Target, a DUF6686 family protein from Cytophaga: MSEFCSINILCESPNGKIYTCDSCAEKVVFCYKNITQSMCKKYFNKFSKNVFNLNPKAFFKDFPFEKRIHIRTEWNALFYSFTKKEILEIQILLKQADFKLNLFDRYALYLN

Starting binder, a nanobody: EVQLVESGGGLVQAGGSLRLSCVASGITLSDLFVAWYRQPPGNERDWVATIADDYTFYADSVKGRFTVSRDNAKNTLYLQMNSLEPEDTATYYCWDLNRNIWGQGTLVTVSS

The predicted pose of the binder on its target:
Amino acid sequence: MSEFCSINILCESPNGKIYTCDSCAEKVVFCYKNITQSMCKKYFNKFSKNVFNLNPKAFFKDFPFEKRIHIRTEWNALFYSFTKKEILEIQILLKQADFKLNLFDRYALYLN
Amino acid sequence: EVQLVESGGGLVQAGGSLRLSCVASGITLSDLFVAWYRQPPGNERDWVATIADDYTFYADSVKGRFTVSRDNAKNTLYLQMNSLEPEDTATYYCWDLNRNIWGQGTLVTVSS
Repeated sequence: MSEFCSINILCESPNGKIYTCDSCAEKVVFCYKNITQSMCKKYFNKFSKNVFNLNPKAFFKDFPFEKRIHIRTEWNALFYSFTKKEILEIQILLKQADFKLNLFDRYALYLN
Repeated sequence: EVQLVESGGGLVQAGGSLRLSCVASGITLSDLFVAWYRQPPGNERDWVATIADDYTFYADSVKGRFTVSRDNAKNTLYLQMNSLEPEDTATYYCWDLNRNIWGQGTLVTVSS
């Protein structure tokens, strides 16, 4: 645990984790394999929504020779490139993190 | 309406086995992105395992001991739990990640 940041792990998977830091207000850190990206909460929500709305099963059925889906980042010249298995794992991570970040608000919204 | 109903929980001694079931109604399980979660007493819900397309994913704490599977004819998702430990004591839920719908849960108690 660093002197400047008490980390709060939101979720883990075999290849990734997502956490927040008490002293780094409004930041969510996304880690997956060789990627570590600190995101403000607003961008994390947008990134999560965009990735969650992907349908990897349909994509690779429609494009069977493709090996990866390319995901835009907040920088126009930078894309993340993930396999089907990686996208599915990342979707699980993002859903878990979103759930913990927005537990009561999201719970109330979807339990109608 | 879409419903998920968990069953198969109970009291078991350490080293024992249980199989949990999650029966889906109102939707076809083959179209679901559904995962098992557990909530230990006094703690938040933690991810356990997911089956998505041809891939399975497990939390490190259960890998090698738990197996997730599905039976599309019965519209049922299963969690086979072997070599149970007291730390596995929790209420187990299935969760439809796409619709953000939870079942009511089934309690598993592992005694030493």

The site was largely helical, with the target's hydrophobic Leu88, Ile92 and Phe99 lying among lysines 57, 84, 85 and 95. The binder's CDR2 loop covered the area around target Leu88, CDR1 touched Gln91 and Ile92, and CDR3 reached Ile92, Lys95 and Phe99, with further contacts from the framework. Numbering is sequential along each chain and follows no antibody scheme. All structures and binding outcomes were predictions, untested by experiment.

The first trial, Tyr55Gln in CDR2, underperformed the starting design in silico by a wide margin. The tyrosine had rested against target Lys84, Lys85 and Leu88, whereas the variant could not be placed reliably. Glutamine probably could not replace the ring's broad contact with leucine and the lysines' hydrocarbon stems.

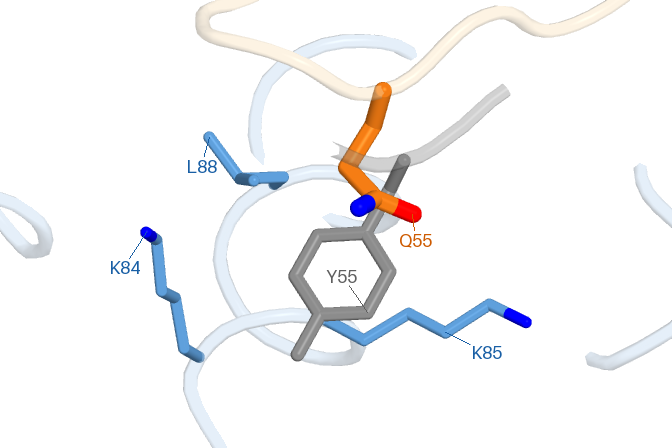
Tyr55Gln is shown with the old side chain gray, the new one orange, and target Lys84, Lys85 and Leu88 blue. The close-ups each come from a single predicted structure, whose polar contacts are dashed; the description keeps to bonds found in a majority of the models.

Phe57Asn, also in CDR2, greatly underperformed the start. The phenylalanine had spanned target Lys85, Leu88, Glu89 and Ile92, and no dependable binding orientation emerged without it. A small polar amide seemed poorly suited to this partly hydrophobic surface.

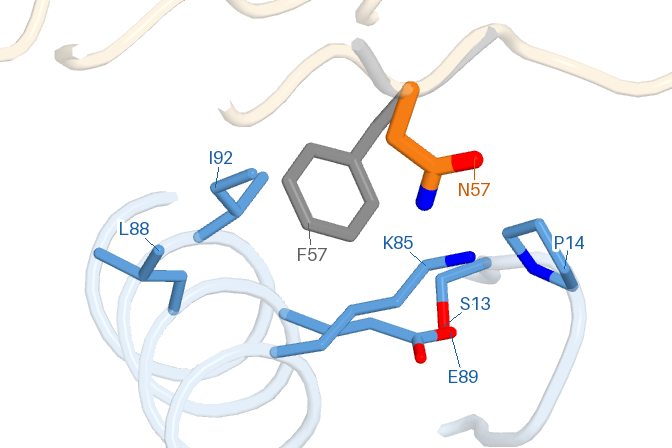
Phe57Asn is laid onto the earlier design's pose beside target Lys85, Leu88, Glu89 and Ile92.

Together, Asp54Glu in CDR2 and Asn98Arg in CDR3 outperformed the start in silico. Neither original residue had made a steady target contact. Glu54 formed a salt bridge with target Lys84, while Arg98 lay against target Phe52 and hydrogen-bonded to its backbone. Binder Leu97 also gained contact with Phe52. Longer side chains plausibly supplied the reach, although their contributions were not separated. Both edits entered the running best.

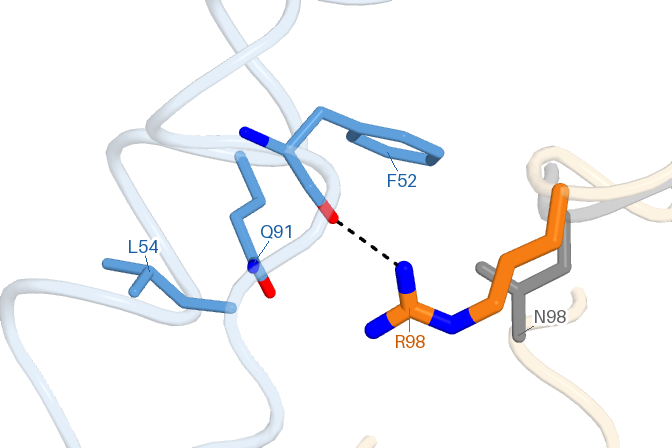
Asn98Arg is shown with target Phe52, Leu54 and Gln91.

Pairing Tyr55His with Phe57Leu produced a design that greatly underperformed the running best. The original rings had covered the target helix from Lys84 to Ile92, and the variant had no reliable placement. Both replacements were smaller, suggesting that too much covering surface was lost at one or both positions.

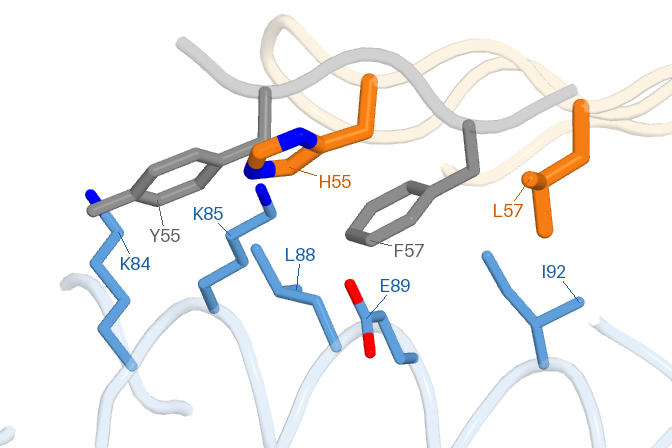
Tyr55His and Phe57Leu appear with target Lys84, Lys85, Leu88, Glu89 and Ile92.

Ala52Leu in CDR2 underperformed heavily. Leucine retained alanine's contact with target Leu88, but binder Glu54 lost its salt bridge, and binder Asp60 approached the like-charged target Glu12. The added bulk may have shifted a closely fitted loop.

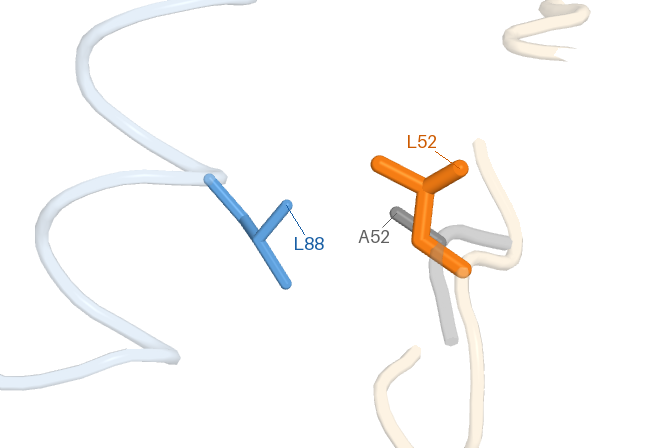
Ala52Leu is shown beside target Leu88.

The combination of Phe33Ile in CDR1 and Arg98Leu underperformed in silico. Position 33 exchanged contacts with target Phe52, Gln91 and Ile92 for Leu88. Leu98 lacked arginine's hydrogen bond and only grazed target Lys95. Binder Asp46 also lost its salt bridge to target Lys100. Either edit could have been responsible.

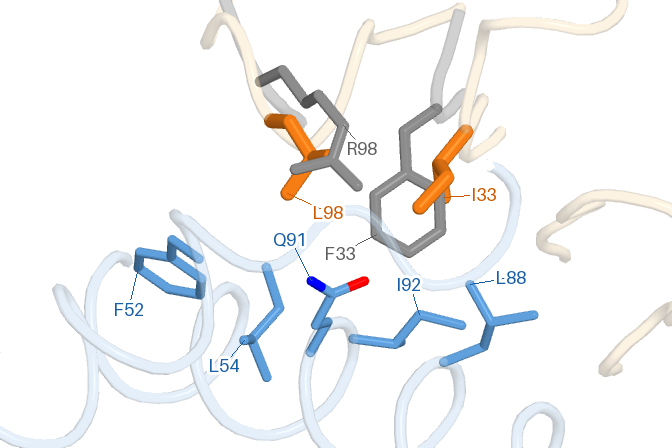
Phe33Ile and Arg98Leu appear with target Phe52, Leu88, Gln91 and Ile92.

With Phe57Tyr and the CDR3 edit Leu97Ala, the design underperformed by a large margin. Tyr57 kept target Glu89 and Ile92 but lost Lys85 and Leu88. Leu97 had contacted target Phe52 and Lys95, with a backbone hydrogen bond to the latter, while alanine merely brushed Phe52. Reduced packing in both loops was a likely cause, though neither edit was isolated.

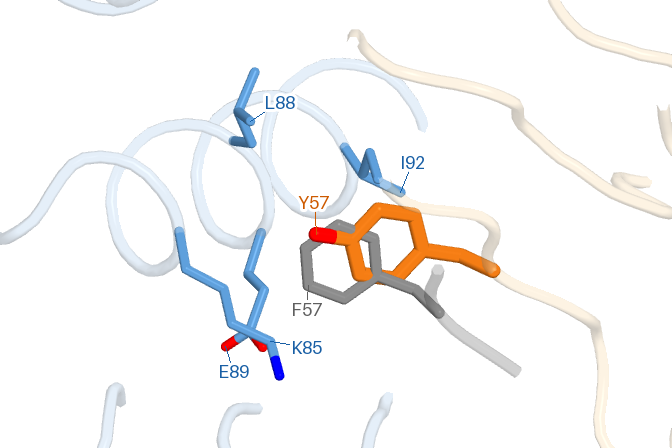
Phe57Tyr is shown with target Lys85, Leu88, Glu89 and Ile92.

Tyr55Ser with Leu97Ile greatly underperformed the running best. No trustworthy arrangement of the complex was found. Removing the ring from target Lys84, Lys85 and Leu88 echoed the first trial, but isoleucine's different branching might also have disturbed the fit at target Lys95.

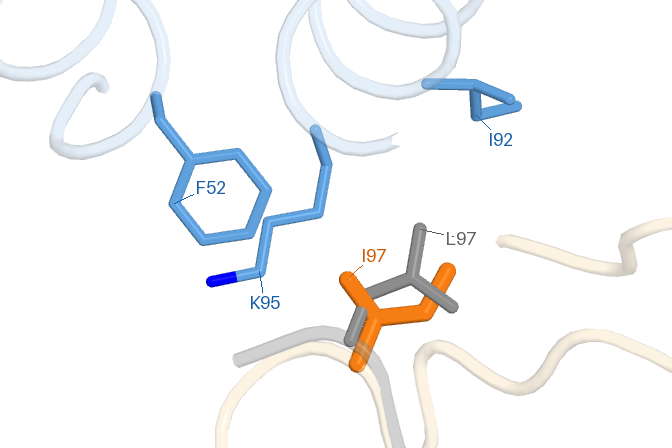
Leu97Ile appears with target Phe52, Ile92 and Lys95.

On its own, Arg98Met underperformed severely in silico. Methionine made no lasting target contact, and binder Leu97 also left target Phe52. Although long and flexible, methionine lacks arginine's charge and side-chain hydrogen-bond donors, which probably mattered here. New salt bridges from binder Asp31 and Asp53 to target Lys57 did not compensate.

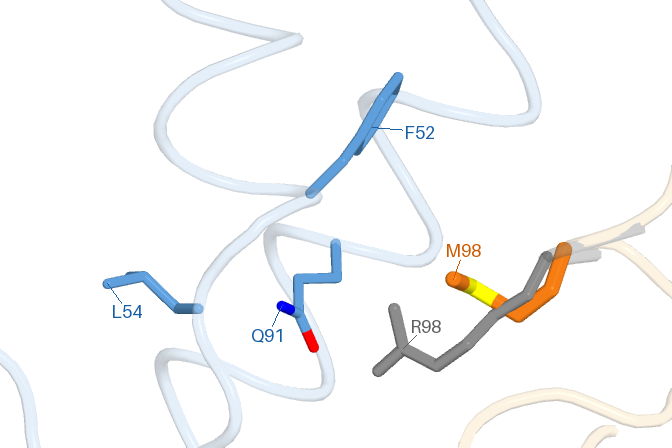
Arg98Met is shown with target Phe52, Leu54 and Gln91.

The CDR2 edit Asp53Leu underperformed the running best. Leucine kept contact with target Lys57 and added Leu88, but gave up the salt bridge to Lys84. An acid apparently suited this position between lysines better than a hydrophobic group.

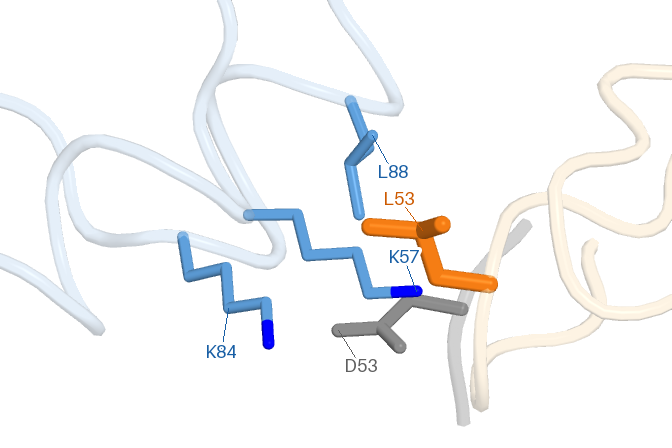
Asp53Leu appears with target Lys57, Lys84 and Leu88.

In the next trial, Arg98Val underperformed. The short, nonpolar valine scarcely reached target Phe52 and could not reproduce the hydrogen bond to its backbone. The contacts did not explain why valine cost less than methionine.

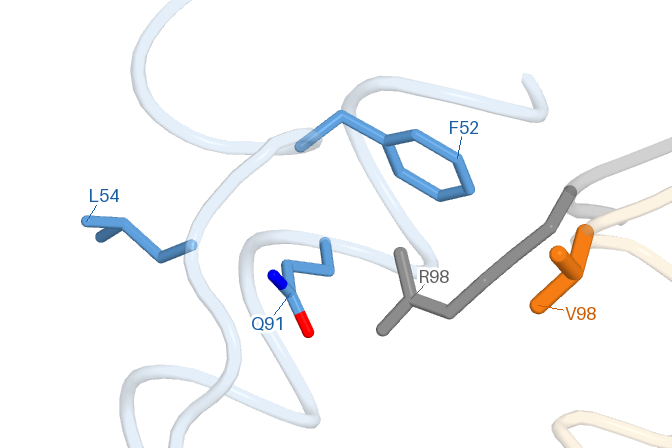
Arg98Val is shown with target Phe52, Leu54 and Gln91.

Trp95Phe in CDR3 outperformed the running best in silico and was carried forward. The smaller ring preserved contact with target Lys95 and Phe99. Hydrogen bonds appeared elsewhere, linking binder Arg45 and Asp46 to target Gln96, and binder Asn100 to target Lys95. Trimming the ring may have let neighbouring surfaces settle closer.

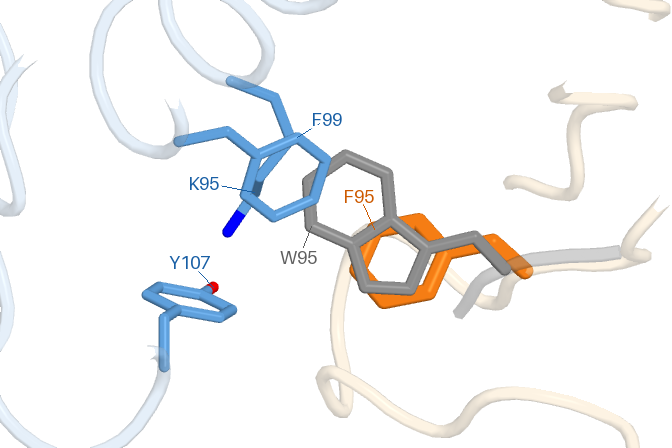
Trp95Phe appears with target Lys95, Phe99 and Tyr107.

At the same position, Phe95Lys underperformed the new running best. It replaced aromatic packing against target Lys95 and Phe99 with a positive charge close to that target lysine. Binder Tyr37 also lost target Phe99, and binder Leu97 lost target Ile92. Repulsion and poorer packing probably both contributed.

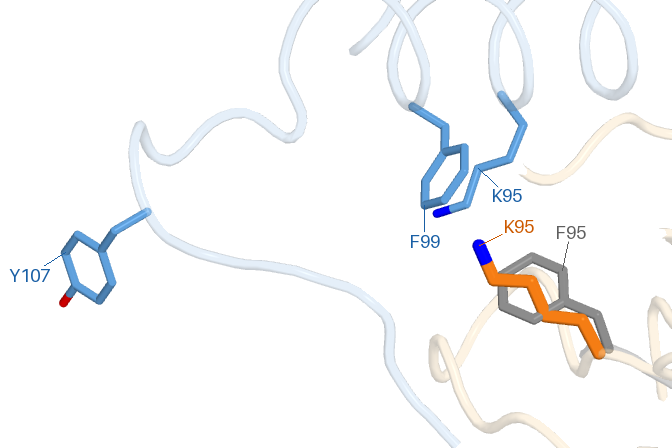
Phe95Lys is shown with target Lys95, Phe99 and Tyr107.

Val34Leu in CDR1 outperformed the running best and was retained. Neither residue touched the target consistently. Binder Ser30 gained a backbone hydrogen bond with target Lys57, and binder Trp47 met target Gln96. However, the hydrogen bonds from binder Arg45 and Asp46 to Gln96 disappeared, as did Asp46's salt bridge to target Lys100. The effect was presumably indirect, and this mixed exchange did not clearly explain it.

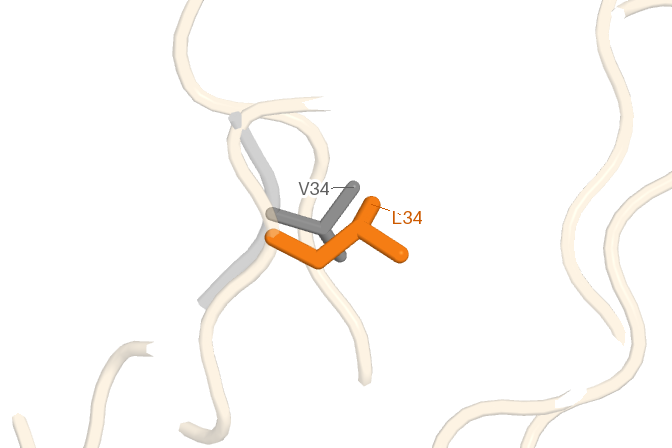
Val34Leu is shown with no target residue close enough to draw.

Thr28Pro in CDR1 with Leu97Met roughly matched the running best in silico, and neither edit was kept. Position 28 had no steady target contact before or after. Methionine preserved leucine's contacts with target Ile92 and Lys95 and added a backbone hydrogen bond with the latter, suggesting that another sizeable hydrophobic residue was tolerated.

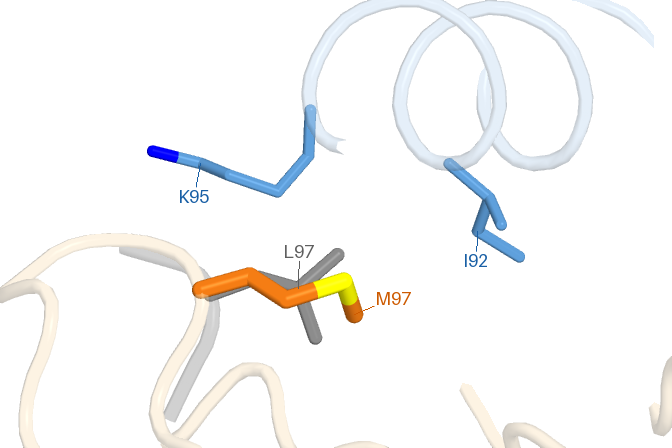
Leu97Met appears with target Ile92 and Lys95.

Combining Ala52Leu and Tyr55Gln gave a design that greatly underperformed the running best, and it could not be positioned with confidence. Both original residues had touched target Leu88. Each edit had been damaging alone, and extra bulk at one position apparently did not offset removing the ring at the other.

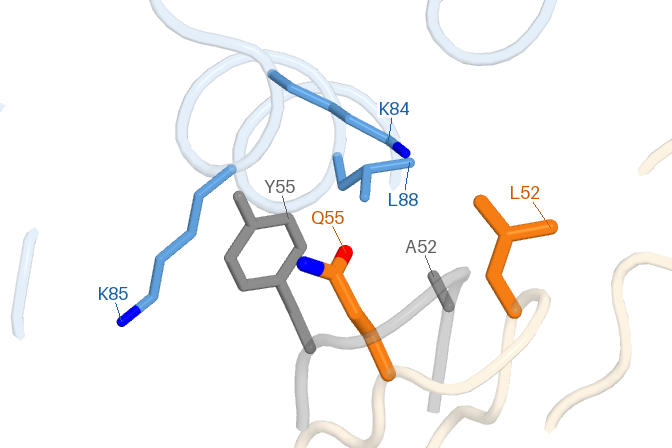
Ala52Leu and Tyr55Gln are shown with target Lys84, Lys85 and Leu88.

The overall best design carried Val34Leu, Asp54Glu, Trp95Phe and Asn98Arg. It far outperformed the start in silico, and its interface was predicted with confidence.

Final sequence: EVQLVESGGGLVQAGGSLRLSCVASGITLSDLFLAWYRQPPGNERDWVATIADEYTFYADSVKGRFTVSRDNAKNTLYLQMNSLEPEDTATYYCFDLRRNIWGQGTLVTVSS

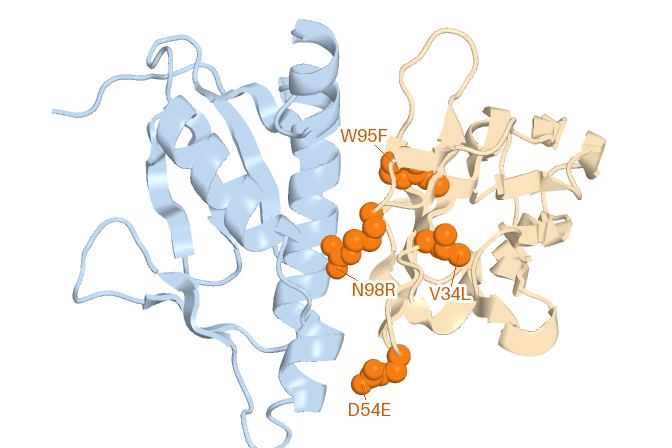
The final complex is shown with the target pale blue, the binder pale orange, and side chains that differ from the start as orange spheres.

The predictions favored a binder that covered the target's hydrophobic strip with closely fitting side chains. Over target Leu88 and Ile92, that meant large rings at binder Tyr55 and Phe57 beside a small Ala52. Binder Phe33 shared this surface but was never edited alone. Toward target Lys95 and Phe99, phenylalanine was preferred at binder position 95, with leucine or possibly methionine at 97. Leucine at binder position 34 appeared to help indirectly.

Around that core, the predictions favored acids at binder positions 53 and 54 facing target Lys84, and arginine at 98, which in the final design hydrogen-bonded to target Gln91 and the Phe52 backbone. They disfavored smaller polar residues at binder positions 55 and 57, added bulk at 52, a positive charge at 95, and nonpolar replacements at 53 or 98.